Student: The target is a phospholipase from Actinomycetota: MTPNHHHSTVARPEHVMLDLGPGVGALVLHTGADLHGVEIEISPAGSDAERSHKQVHERPVAGRPLYGAVFDRLPAGEYTLWLDDRPLRRKVAVAGAAVTDISIKEAQQ

The starting binder is a nanobody: QVQLVESGGALVQPGGSLRLSCAASGFTFSTAILRWYRQAPGKEREWVAGMNVKRGVISYEDSVKGRFTISRDDARNTVYLQMNSLKPEDTAVYYCNVRLGDEYWGQGTQVTVSS

Computed backbone of the complex, before any changes:
């Protein structure tokens, strides 16, 4: 995860603060409980060796747990998501100053 | 100190086979993620195969499935890449990579597939 030189935070219903800025976005991978604690990796498109990782965390929202891995401070561009050291999905677009939400089902298609 | 040394790269004809070795020292495999990458001229390093030892998962990039096999020998602390049915597009420097908290890289071994 690269450092963000411009601070802009966005509160989400999941009680997650996301760090966004010009040319810098975030990606949230939504999962079920079955992946709680599992590590998800991400890399820029075309750069498979440049990986960072986040665990799937449980976050309570309105009395119901939500599960997800959150990648903030992502330079705008395309990314590969990895699960169990295999591509979960390639060419995931991340736009600056925006949050990209993708579910595990959509990523696995 | 973690050290990785690749060997086995060679010039082979299309359709040939090679076995790459990655001798490792300074750690045990039990919690490691073992990987092979390759880098063709003018391109970035691309993932080829991976083994998550703790989770028991082995995976391959689509273009090598059915042709390449990653394996390990715990007694010799060595990771292998068996490459069969080699094609000219497999020409690259092959790198062993280990993730054990931090990442570690070998120096690479050249594979050239040409008639």
């Amino acid at each position: 995860m690269t450092p963000n030189h411009h601070h802009s935070t966005v509160a989400r219903p999941e009680h997650v603060m996301l760090d966004l800025g010009p040319g810098v976005g975030a990606l949230v991978l939504h999962t079920g409980a079955d992946l709680h604690g599992v590590e998800i990796e991400i890399s820029p498109a075309g750069s498979d060796a440049e990986r960072s990782h986040k665990q799937v965390h449980e976050r309570p929202v309105a009395g119901r747990p939500l599960y997800g891995a959150v990648f903030d401070r992502l330079p705008a561009g395309e990314y590969t998501l990895w699960l169990d050291d295999r591509p979960l999905r390639r060419k995931v677009a991340v736009a600056g100053a925006a949050v990209t939400d993708i579910s595990i089902k959509e990523a696995q298609q | 100190q973690v050290q990785l040394v690749e060997s086995g790269g060679a010039l082979v004809q299309p359709g040939g086979s090679l076995r790459l070795s990655c001798a490792a020292s300074g750690f045990t495999f039990s919690t490691a993620i073992l990987r092979w990458y390759r880098q063709a001229p003018g391109k970035e390093r691309e993932w080829v195969a991976g083994m998550n030892v703790k989770r028991g998962v082995i995976s391959y990039e689509d273009s090598v499935k059915g042709r390449f096999t990653i394996s390990r020998d715990d007694a010799r602390n060595t990771v292998y890449l068996q490459m069969n049915s080699l094609k000219p597009e497999d020409t690259a420097v092959y790198y062993c990579n280990v993730r054990l908290g931090d990442e570690y890289w070998g120096q690479g071994t050249q594979v050239t597939v040409s008639s």

Where do they meet?

Tutor: At a patch of target strands and loops carrying acidic Glu39, Glu41, Asp48, Asp84 and Asp85, alongside Arg51, His53, Trp82 and Arg86. Numbering is sequential along each chain, with no antibody scheme. All structures and outcomes here are model predictions, unverified by experiment.

Student: Consider I33T+S59T. Does it raise, lower or preserve binding?

Tutor: It lowers predicted binding sharply. The binder's Ile33, in CDR1, rests against target Asp85, while its Ser59, in CDR2, hydrogen-bonds to that residue's backbone and touches target Arg86. With both threonines, the model cannot place the binder reliably, and neither swap can be blamed alone.

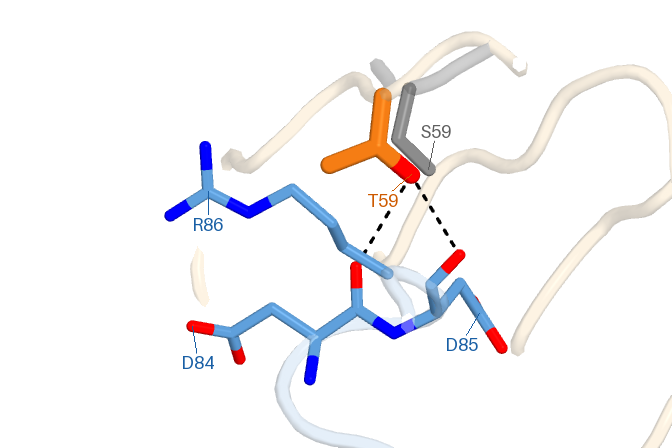
S59T beside target Asp84, Asp85 and Arg86, with the old side chain gray, the new one orange and target residues blue. Each close-up shows one of several predicted models, with close polar atoms joined by dashes; the text follows the consensus of the predictions, so the two can differ.

Student: Is R99Q predicted to improve binding enough to be worth synthesizing?

Tutor: No, it is predicted to bind far worse. The binder's Arg99, in CDR3, forms salt bridges with target Glu39 and Glu41 and hydrogen-bonds to His53. Glutamine is shorter and uncharged, which may explain why no convincing complex emerges.

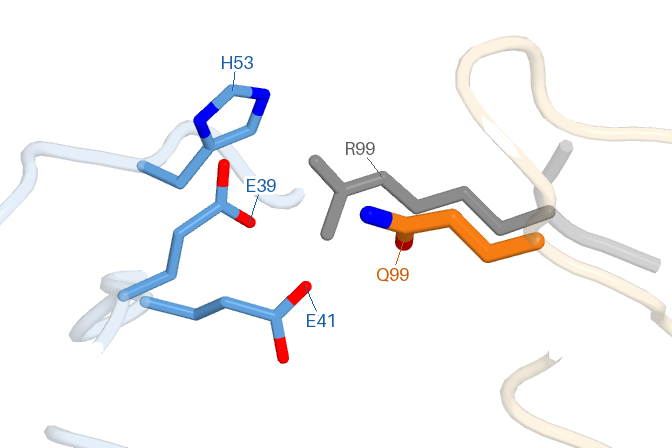
R99Q with target Glu39, Glu41 and His53.

Student: Hypothetically, would R99Y make binding worse or better?

Tutor: Much worse, by prediction, with the binding geometry left uncertain. A tyrosine ring could lie against target His53, but offers the two glutamates no positive charge.

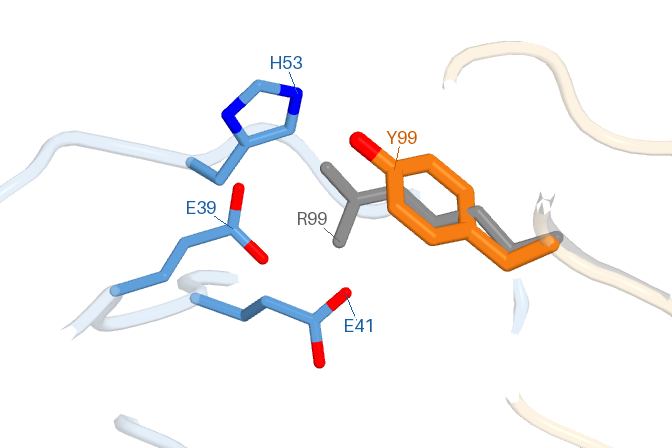
R99Y laid onto the earlier design's pose, near target Glu39, Glu41 and His53.

Student: Good or bad for binding: I33E+R55Y?

Tutor: Very bad in the model, which finds no dependable pose. Glu33 puts negative charge where the binder meets target Asp85. Replacing Arg55, in CDR2, removes a side chain that pairs with target Asp84 and leans on Val38. Either could hurt.

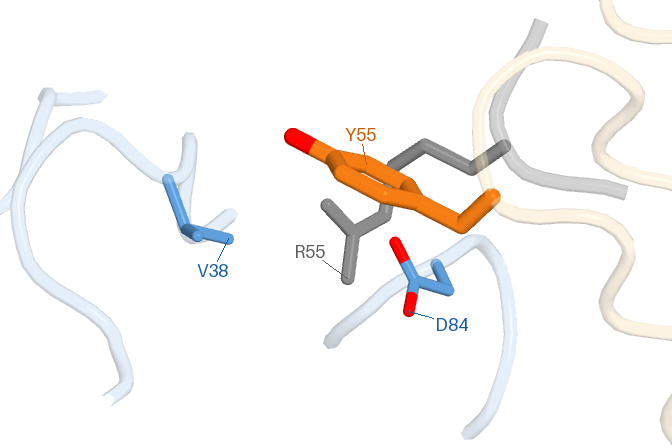
R55Y with target Val38 and Asp84.

Student: Up, down or flat: how does G50Y affect binding?

Tutor: Far down, the model predicts. The binder's Gly50, in CDR2, only grazes target Asp85. There may be no room for a ring there, though without a trustworthy pose that remains an inference.

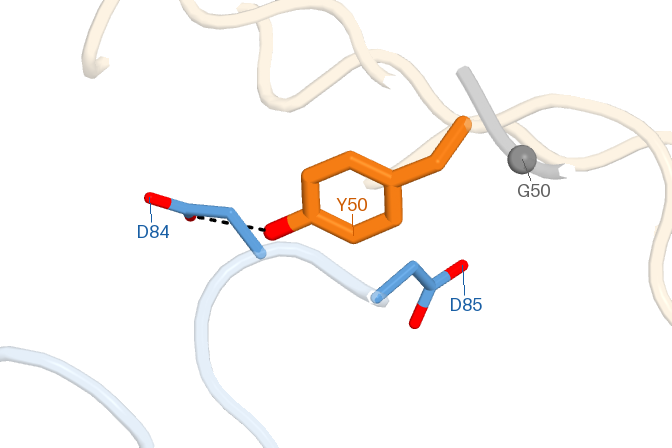
G50Y near target Asp84 and Asp85.

Student: Would you expect R35K to destabilise the complex?

Tutor: Yes, the complex is predicted to be much weaker, and its arrangement is unclear. The binder's Arg35, in CDR1, bridges target Glu41 and Asp85, despite the like charge of target Arg51 nearby. Lysine keeps the charge, but may need arginine's reach and broad guanidinium group to engage both acids.

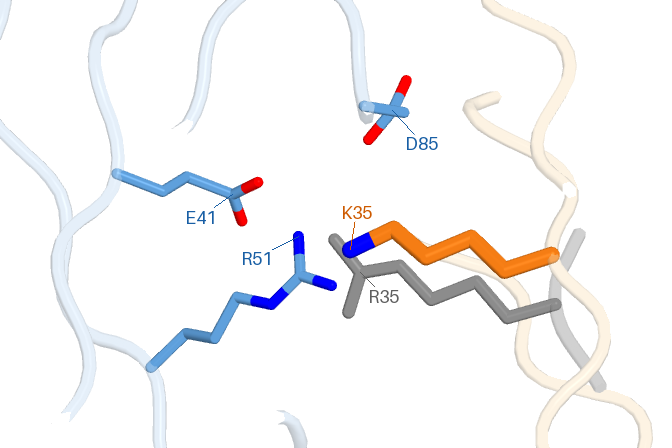
R35K with target Glu41, Arg51 and Asp85.

Student: What about R35Y: is binding raised, lowered or preserved?

Tutor: Greatly lowered, in the prediction, again without a reliable pose. Neutral tyrosine cannot make either salt bridge, and its rigid ring probably suits this charged spot poorly.

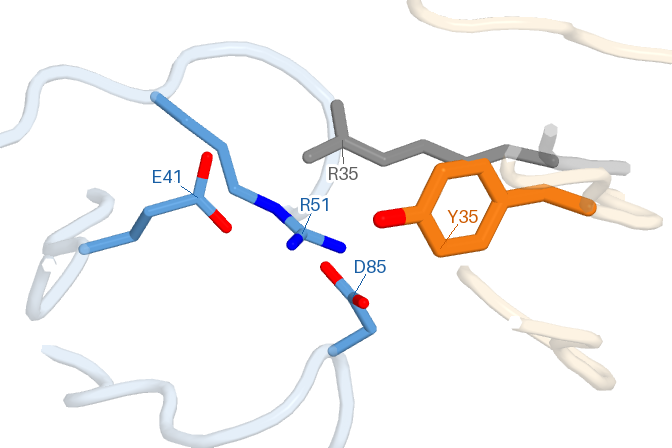
R35Y with target Glu41, Arg51 and Asp85.

Student: Is S59N worth making?

Tutor: Yes, it is predicted to bind better and becomes the current lead. The binder's Asn59 still touches target Arg86, but its hydrogen bond moves from the backbone of Asp85 to that of Asp84, which the longer amide may reach more comfortably. Elsewhere, binder Glu44 meets target Gly46, while binder Arg35 and Trp47 stop packing against target Arg51 and Arg86, respectively.

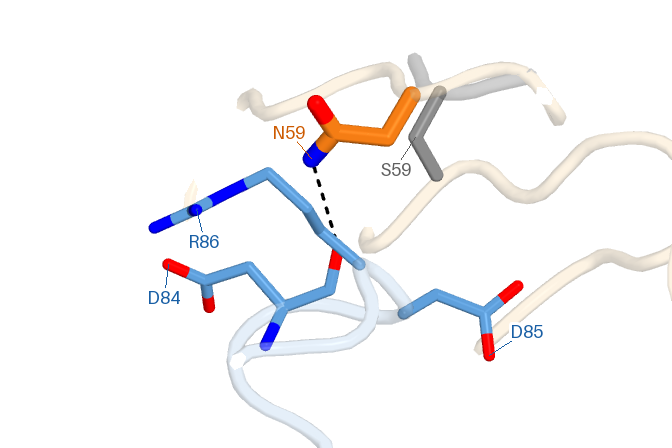
S59N with target Asp84, Asp85 and Arg86.

Student: With Asn59 in place, would R99Y make things worse or better?

Tutor: Far worse than the current lead, as modelled, with no credible pose. Asn59 apparently cannot make up for losing the salt bridges to target Glu39 and Glu41.

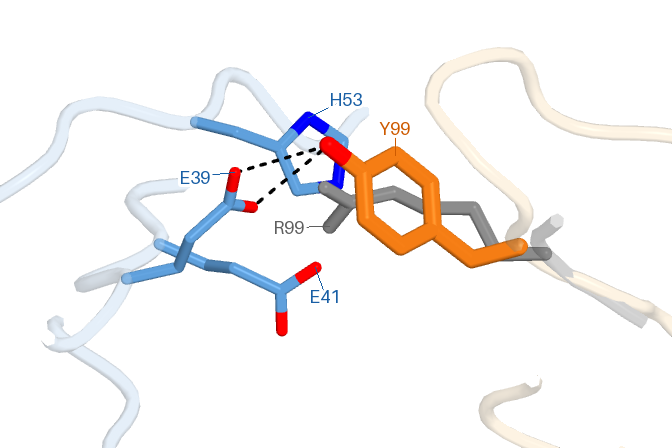
R99Y with target Glu39, Glu41 and His53.

Student: Is R35N good or bad for binding?

Tutor: Bad, according to the prediction. The binder still docks, but short, neutral Asn35 makes no lasting target contact, and binder Trp47 loses its hydrogen bond to target Asp85. A new salt bridge between binder Glu61 and target Arg90 does not appear to compensate.

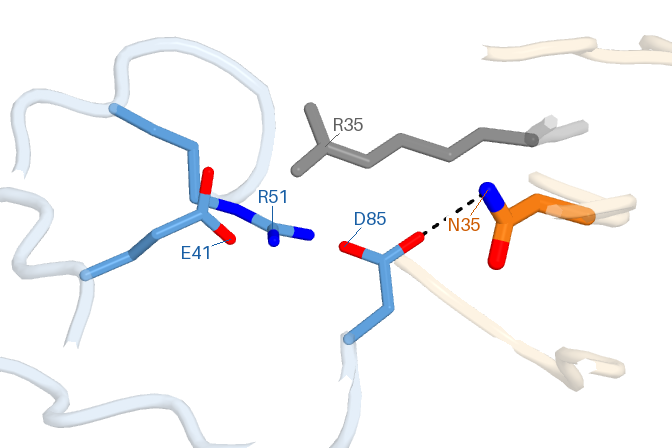
R35N with target Glu41, Arg51 and Asp85.

Student: Up, down or flat for I33K+V57S?

Tutor: Predicted binding goes up, and both swaps join Asn59 in the current lead. Binder Ile33 has had no stable target contact since S59N, whereas Lys33 forms a salt bridge with target Glu39. In CDR2, Ser57 touches target Asp84 just as valine does. The new charge pair is a plausible cause, but the swaps are not separated.

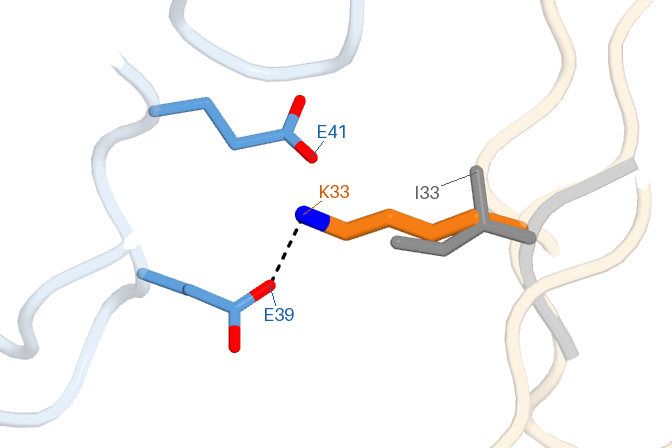
I33K with target Glu39 and Glu41.

Student: Would you expect G50H+R99N to destabilise the complex?

Tutor: Yes, probably severely; the model settles on no pose. Histidine adds bulk where the binder's glycine skims target Asp85, and asparagine gives up Arg99's salt bridges. Both echo earlier single swaps, but their shares are unknown.

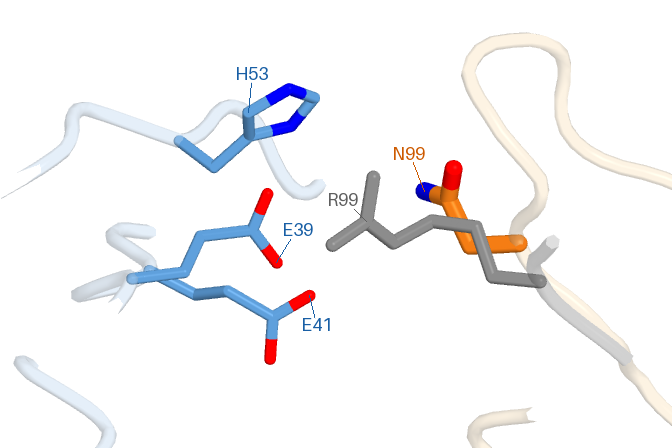
R99N laid onto the earlier design's pose, near target Glu39, Glu41 and His53.

Student: Consider R35T+E103D. What happens to binding?

Tutor: It is expected to fall steeply. Binder Thr35 holds neither target Glu41 nor Asp85, and Lys33 loses its bridge to target Glu39. In CDR3, where Glu103 makes no consistent contact, Asp103 merely brushes target Ala49. Given the other swaps at 35, I suspect the missing arginine, though this pair cannot prove it.

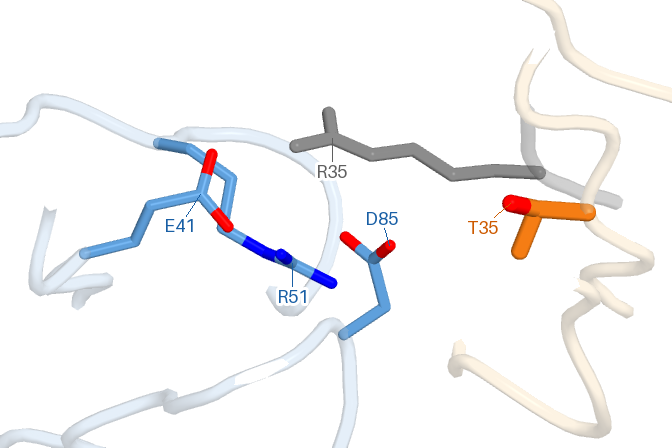
R35T with target Glu41, Arg51 and Asp85.

Student: Is S57R worth synthesizing?

Tutor: Yes, predicted binding improves, making this the current lead. Like serine, the binder's Arg57 lies against target Asp84, with no new salt bridge, so the contacts don't explain the gain. Extra positive charge near an acidic loop may help.

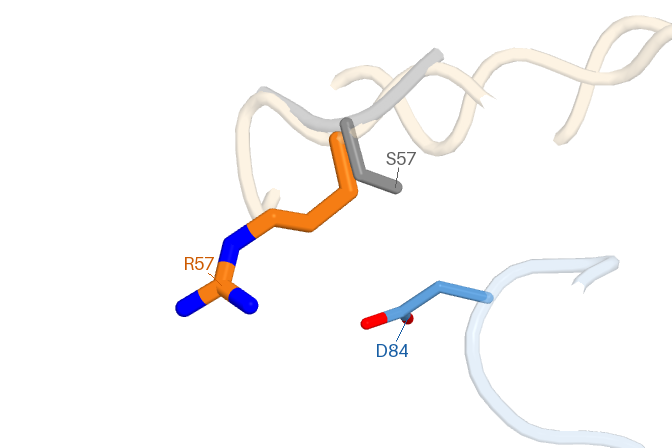
S57R beside target Asp84.

Student: Would R35P leave the binder worse or better?

Tutor: Much worse, the model suggests. Binder Pro35 scarcely reaches target Asp85, and both salt bridges vanish. Binder Arg99 also lets go of target Glu39 and His53. Proline may additionally distort the backbone.

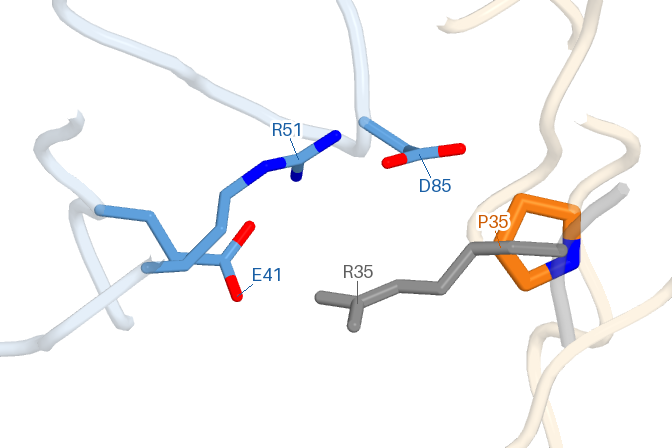
R35P with target Glu41, Arg51 and Asp85.

Student: Good or bad: R55Y by itself?

Tutor: Very bad for predicted binding. Binder Arg55 rests on target Val38 and pairs with Asp84, while Tyr55 keeps neither contact. Binder Lys33 also loses a salt bridge to target Glu41, and Trp47 its hydrogen bond to target Asp85, suggesting that the arginine steadies the wider interface.

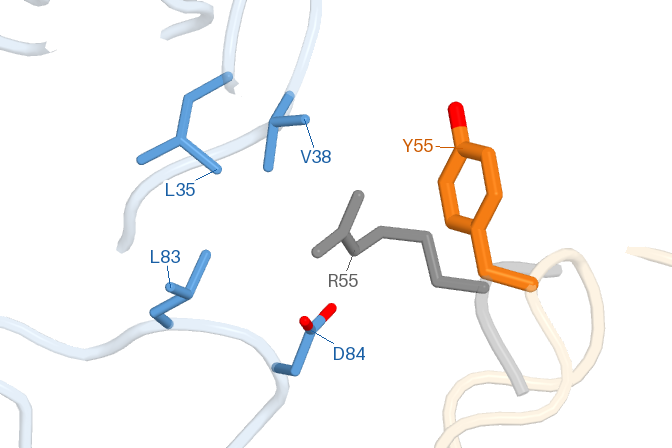
R55Y with target Leu35, Val38, Leu83 and Asp84.

Student: Which design comes out best?

Tutor: The one carrying I33K+V57R+S59N, confidently modelled and predicted to bind far better than the start: QVQLVESGGALVQPGGSLRLSCAASGFTFSTAKLRWYRQAPGKEREWVAGMNVKRGRINYEDSVKGRFTISRDDARNTVYLQMNSLKPEDTAVYYCNVRLGDEYWGQGTQVTVSS

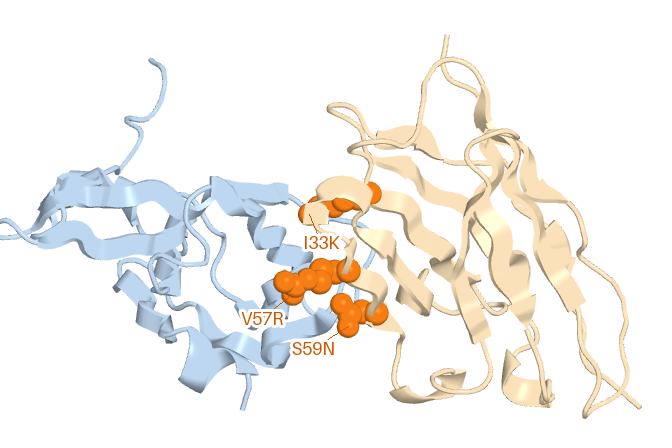
The whole final complex, with the target pale blue, the binder pale orange and the side chains that differ from the start as orange spheres.

Student: So what does this target want?

Tutor: The predictions favor long, positive side chains facing its acids. Keep binder Arg35 for target Glu41 and Asp85, Arg99 for target Glu39, Glu41 and His53, and Arg55 for target Asp84 and Val38. They also favor binder Asn59 bonding to the backbone of target Asp84, Arg57 beside that residue and, less certainly, Lys33 reaching target Glu39 and Glu41.

The binder's framework aromatics contribute contacts too, although no candidate tests them: Trp47 lies against target Asp48, Trp82, Asp85 and Pro87, while Tyr37 and Trp105 meet target Ala49. The predictions argue against bulk at binder position 50, neutral replacements for Arg35, Arg55 or Arg99, and even lysine at 35.